# Reshaping a minibinder against a UPF0225 protein

A tryptophan, set on a strand among other aromatic residues, marks the site examined here on the UPF0225 protein from Paraferrimonas. Its partner was an 89-residue helical minibinder. All the structures and binding outcomes below were computed, and none was measured.

Target sequence: MSSACYCNSQLAYQDCCQPKHRDPATADTPEALMRSRFSAFCRRDSEYLIATHKHLQVPSAEELQQVFEHTQWLGLEIVSSAQDSDSTGWVEFKAWFKDSDSGKVDAIWEVSQFVRHNQQWYYTQGQQRKVNLPSRNEPCVCFSGKKFKKCCGA

Starting binder: DKEEREVKKLLFIAVYKFNIVKRIVEELDDKGKLNIEERVLFKVFKRKLQRIIRKAKKGGDPKDLIKQAKKFLKFLKEFMELVIRQLRQ

Folding the sequences together gives this model.
């Protein structure tokens, strides 16, 4: 029996991401593709990651090996997702990992963009989730009662 | 003493080049051009540099620090070339 899927879907790997690893076209939503790509990071499957990445610069096998060597992936949290059109969508997620050198836990918190081409979804790039800071004269996020520019924004 | 000066020289270069990379990465992120692999590698570089600096401040073995700094600079050079090419696209 296969174990639980790496992507924290609560399904067995064989019923969740494994079909996508065999045929990426079976990932019929941006979220399904994101889950399958996270599982591929866990499995160190560079071929799948390269094959499902489209746009500006696809990482090389050497770059992916460096990612694999320096990370221990811990889990995936899907915050939200949407399909904006028949051919575009996005996923907001936190991908938790442990830095292999330091042992410290960290996360990638990103809104990732996806495109569909020839009935297959691809990851393109993402934008880090950005905390909108208060305007300079708005109250500080620390609840000090001070203006942002005179407290945490100084 | 000679080895300690070499550590300081290498760490100055490492911080300088890391800050260049940081600015490029921030620009790529602002333009929506940064991918997951690049985010992970940048975090790795930041932690490696911070660790080397901490060991140097605690009086770590200068020969070991020189080796770590040189390895860091070689790895950082490869990453810097990648992100510069991506910025130009």

The binder's second helix lay across the target's Trp73 and Phe93, with the preceding loop against the strand carrying Gly126. Each variant was built on the working design, the best so far, and compared with it.

## I36F/Q86V

Once I36F/Q86V was introduced, the binder was predicted to bind more tightly. Its Ile36 had rested on the target's Phe93 and Tyr123; phenylalanine also reached Phe41, Trp73 and Ile108, plausibly filling this hydrophobic pocket better. Position 86, on the third helix, only grazed the target with either residue. The ring was the likelier contributor, though the swaps came together and the pose shifted. Both were kept.

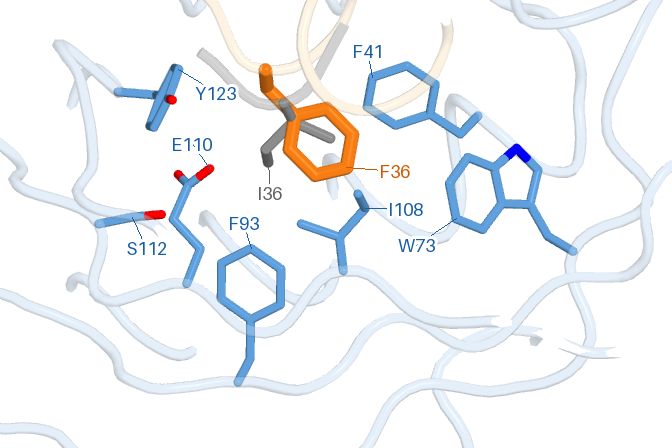
I36F beside the target's Phe41, Trp73, Phe93 and Tyr123, with the old side chain gray, the new one orange and target residues blue. These views use one predicted model apiece and draw its polar contacts as dashes; a bond that most other predictions lack is treated as absent in the text.

## E37Y/L41T

For this binder, E37Y/L41T greatly hindered predicted binding. On the second helix, Glu37 had lain against the target's Phe41, Pro59, Leu64 and Val67; tyrosine lost Phe41 and Leu64 while picking up Glu63. The binder's Leu41 had covered Gln66 and Val67, but the shorter threonine merely brushed Val67. The pose moved, poorer packing probably contributed, and the pair was dropped.

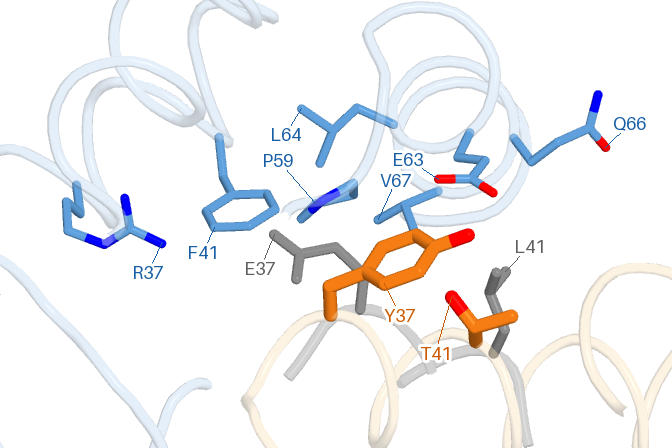
E37Y/L41T with the target's Phe41, Pro59, Leu64, Gln66 and Val67.

## R39E/V40A

In the R39E/V40A variant, modelled recognition of the target was better. The binder's Arg39 gave up a salt bridge to Glu110 and a hydrogen bond to the Gly126 backbone, and glutamate lay against Ile108 and Gln128. Val40 had touched the target's Trp73 and Ile108, whereas alanine met Val67 in a shifted pose. A smaller side chain may have let the helix settle differently, but the contacts did not clearly explain the gain. Both swaps entered the working design.

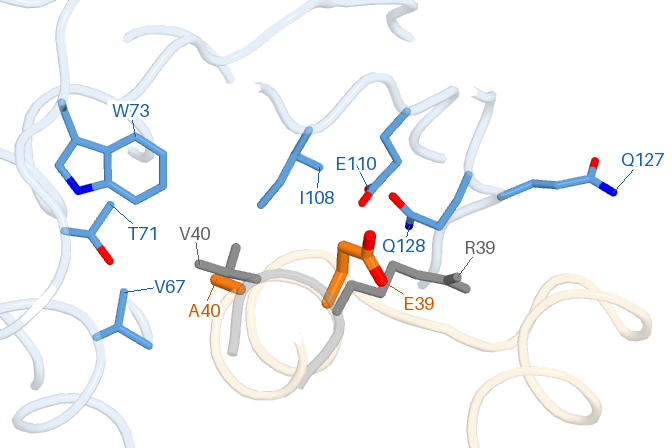
R39E/V40A among the target's Val67, Trp73, Ile108, Glu110 and Gln128.

## R51N

With R51N, predicted binding stayed about where it was. Arg51, farther along the binder's second helix, had leaned on the target's Asp101, which asparagine scarcely reached. That contact seemed to matter little, and the swap was not adopted.

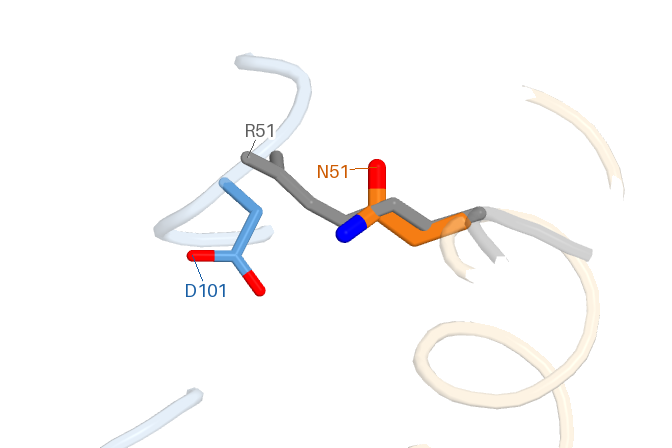
R51N near the target's Asp101.

## L41E/R51K

The L41E/R51K variant was expected to bind far more weakly than the working design. No reliable pose emerged, so its contacts could not be read. The binder's Leu41 had sat against the target's Pro59, Glu63 and Val67, an unpromising place for a carboxylate, both greasy and acidic. Since position 51 had tolerated asparagine, the conservative lysine was the lesser suspect. Neither swap was kept.

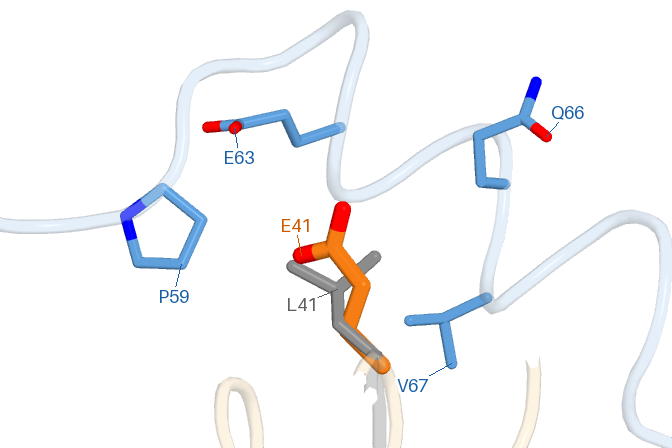
L41E, laid onto the earlier design's pose, beside the target's Pro59, Glu63, Gln66 and Val67.

## L34N

Modelling suggested that, upon L34N, the binder gained affinity. In the loop before the second helix, Leu34 had touched the target's Gln128 and hydrogen-bonded to it through its own backbone. Asn34 instead made a backbone-to-backbone hydrogen bond with Gly126, while the neighboring Asn35 lost its bonds to His53 and Gly126. A short polar residue may suit this turn better. The swap was carried forward.

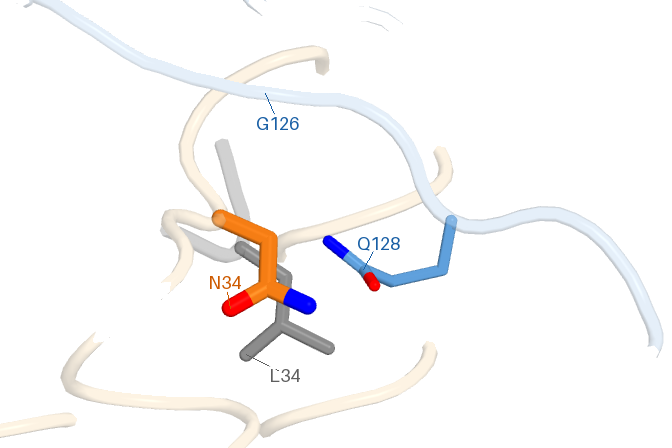
L34N alongside the target's Gly126 and Gln128.

## D29N/E39S

With D29N/E39S in place, the design became a weaker binder in the prediction. Asn29, on the first helix, kept the aspartate's contacts with the target's Gln127 and Gln128 and added a hydrogen bond to Gln127. Ser39 still touched Ile108 but traded packing against Gln128 for a hydrogen bond. These contacts offered no obvious reason for the loss, and the pair was set aside.

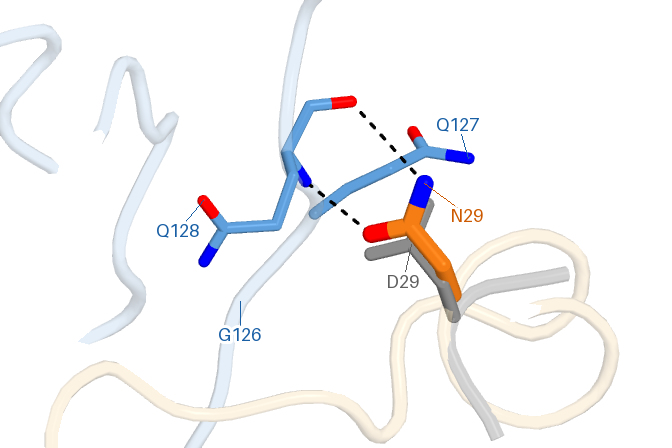
D29N beside the target's Gly126, Gln127 and Gln128.

## R51N/R54G

R51N/R54G was roughly neutral for computed binding. The binder's Arg51 now formed a salt bridge with the target's Asp101, which asparagine gave up at no evident cost. Position 54, on the same helix, held no lasting contact as arginine or glycine. The working design stayed unchanged.

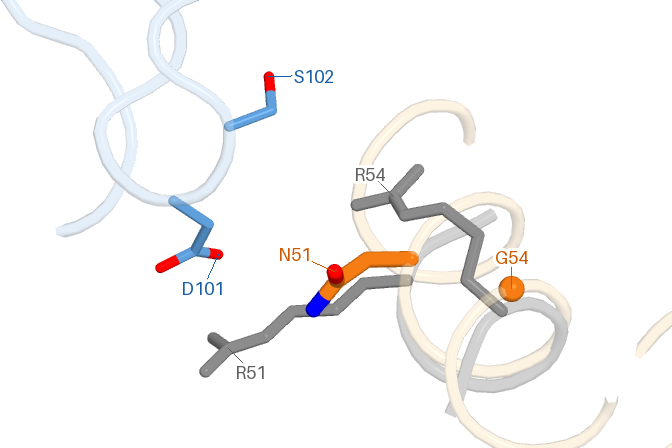
R51N/R54G near the target's Asp101 and Ser102.

## F36L/E37M

In the F36L/E37M variant, predicted recognition was much poorer. Leucine stayed in the aromatic pocket but lost the phenylalanine's packing against the target's Ala95, Glu110 and Tyr123. The binder's Glu37 had by now acquired a salt bridge to the target's Arg37 and a hydrogen bond to His53. Methionine kept Pro59 and Leu64 but made neither polar link, and the pose shifted. Either swap could have done the damage; both were discarded.

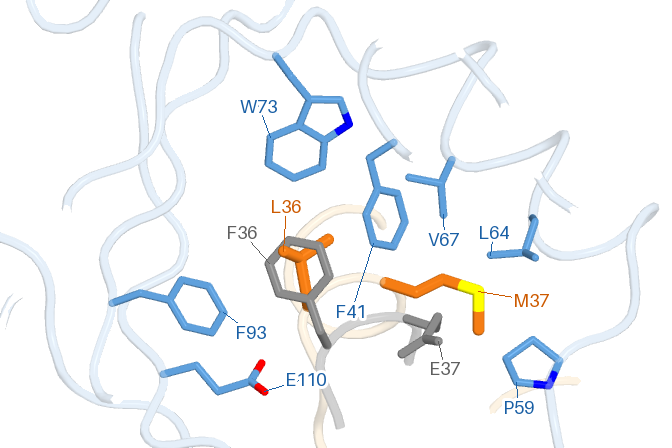
F36L/E37M among the target's Phe41, Pro59, Leu64, Trp73, Phe93 and Glu110.

## N34S/Q89A

When it came to N34S/Q89A, modelled binding hardly moved. The binder's Ser34 preserved the backbone bond to Gly126 and added a hydrogen bond to Gln128, consistent with a short polar residue suiting the loop. Its terminal Gln89 had only skimmed the target's Gln57, so alanine had little to lose. Neither swap was taken up.

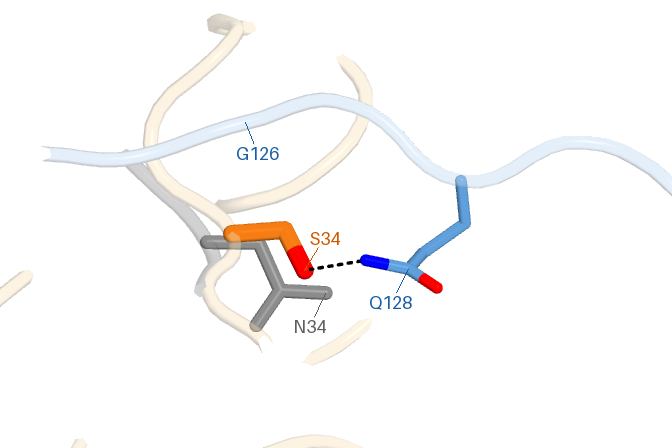
N34S with the target's Gly126 and Gln128.

## F75N/E78K

The F75N/E78K variant was predicted to bind less well than the working design. On the third helix, lysine replaced a glutamate lying near the target's like-charged Glu62 and Glu63, and made a salt bridge to Glu62. However, the binder's Phe75 had rested on Glu62, whereas asparagine just grazed Gln66. Losing the ring may have outweighed the better charge match. The pair was dropped.

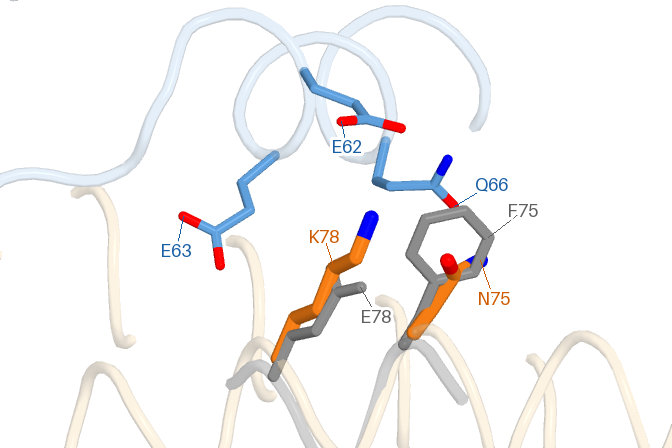
F75N/E78K facing the target's Glu62, Glu63 and Gln66.

## N35Y/E37S

Modelling indicated that the binder lost affinity upon N35Y/E37S. Tyrosine extended the loop's contacts from the target's His53 and Tyr123 to His55 and Gln125. Serine, however, lost the glutamate's links to the target's Arg37 and His53 and hardly reached Phe41, Pro59 or Leu64. That suggested position 37 needed length as well as charge, although tyrosine could have contributed. Neither swap survived.

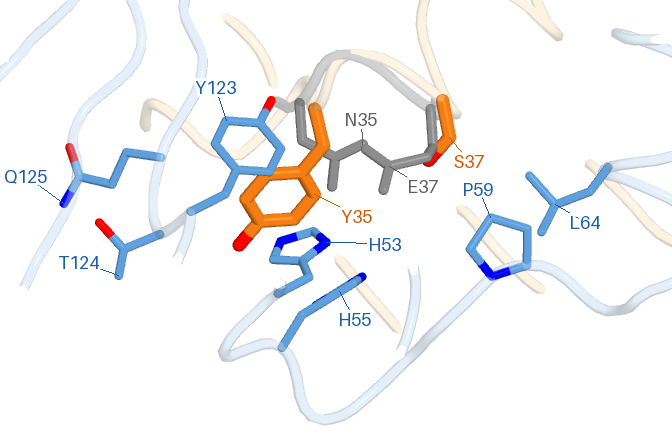
N35Y/E37S near the target's His53, His55, Pro59, Leu64, Tyr123 and Gln125.

## N34Q

Once N34Q was introduced, predicted binding weakened. The binder's Gln34 kept the backbone bond to Gly126 and also touched Gln128, so that bond alone could not explain the preference for asparagine. Like leucine, glutamine may simply fit the turn less well than the shorter polar residues. Asn34 stayed.

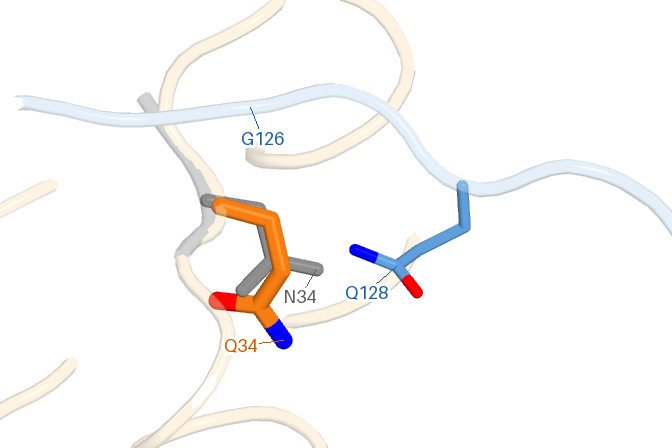
N34Q against the target's Gly126 and Gln128.

## D29N/N35A

For this binder, D29N/N35A made little difference to computed binding. Asn29 again added a hydrogen bond to the target's Gln127, and Ala35 kept Tyr123 while releasing His53. This hinted, without proof, that E39S had caused the earlier loss with D29N. The working design was retained.

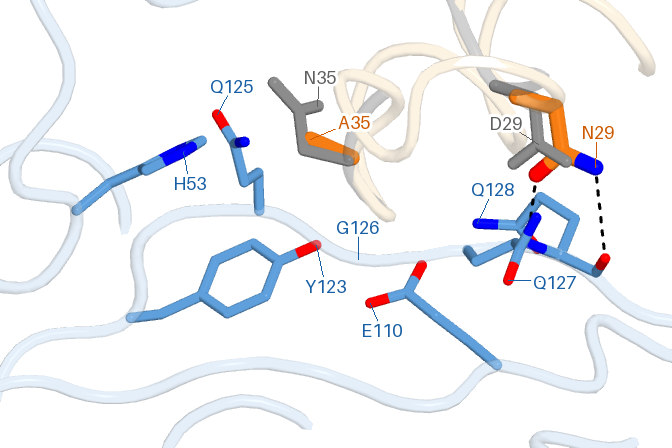
D29N/N35A with the target's His53, Tyr123, Gln127 and Gln128.

## K48R/R51H

In the K48R/R51H variant, predicted recognition improved. The binder's Lys48 had hydrogen-bonded to Gln66 and lain against His70. Arginine kept His70 and took over the salt bridge to the target's Asp101 from position 51, where histidine still touched that aspartate. Farther away, the binder's Lys74 paired with Glu62. Asp101 may be better served from position 48, though the swaps were not separated. Both were kept.

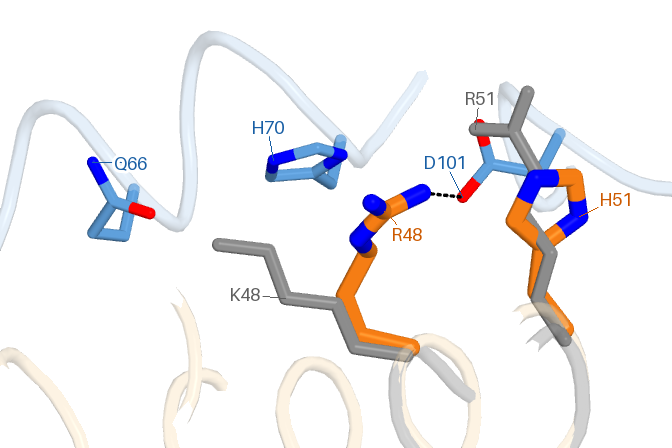
K48R/R51H beside the target's Gln66, His70 and Asp101.

## What the target wants

The best design carried L34N/I36F/R39E/V40A/K48R/R51H/Q86V. It was predicted to bind far better than the start, with a confidently modelled interface.

Final binder: DKEEREVKKLLFIAVYKFNIVKRIVEELDDKGKNNFEEEALFKVFKRRLQHIIRKAKKGGDPKDLIKQAKKFLKFLKEFMELVIRVLRQ

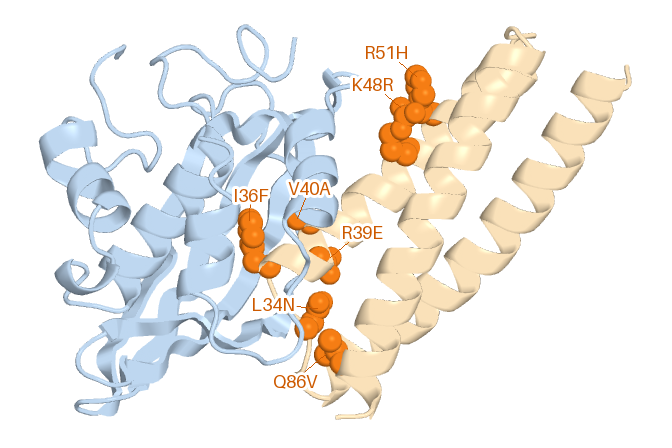
The final complex, with the target pale blue, the binder pale orange and side chains that differ from the start as orange spheres.

The predictions favored an interface centered on the binder's second helix: phenylalanine at 36 in the pocket lined by the target's Phe41, Trp73, Phe93 and Tyr123, glutamate at 37 reaching the target's Arg37 and His53, and leucine at 41 over Pro59 and Val67. Glu39 and a small Ala40 were favored together. All this rested on paired swaps, whereas single swaps supported asparagine over leucine or glutamine at 34, beside the target's Gly126.

Farther along, the binder's Lys43, Arg47 and Arg48 met the target's Asp106, Asp99 and Asp101 in the model, suggesting basic side chains there, although 43 and 47 were never varied. Binder positions 51, 54 and 89 looked tolerant. The predictions argued against shrinking the ring at 36, replacing the glutamate at 37, putting a polar or acidic residue at 41, or giving up Phe75, even alongside a new salt bridge.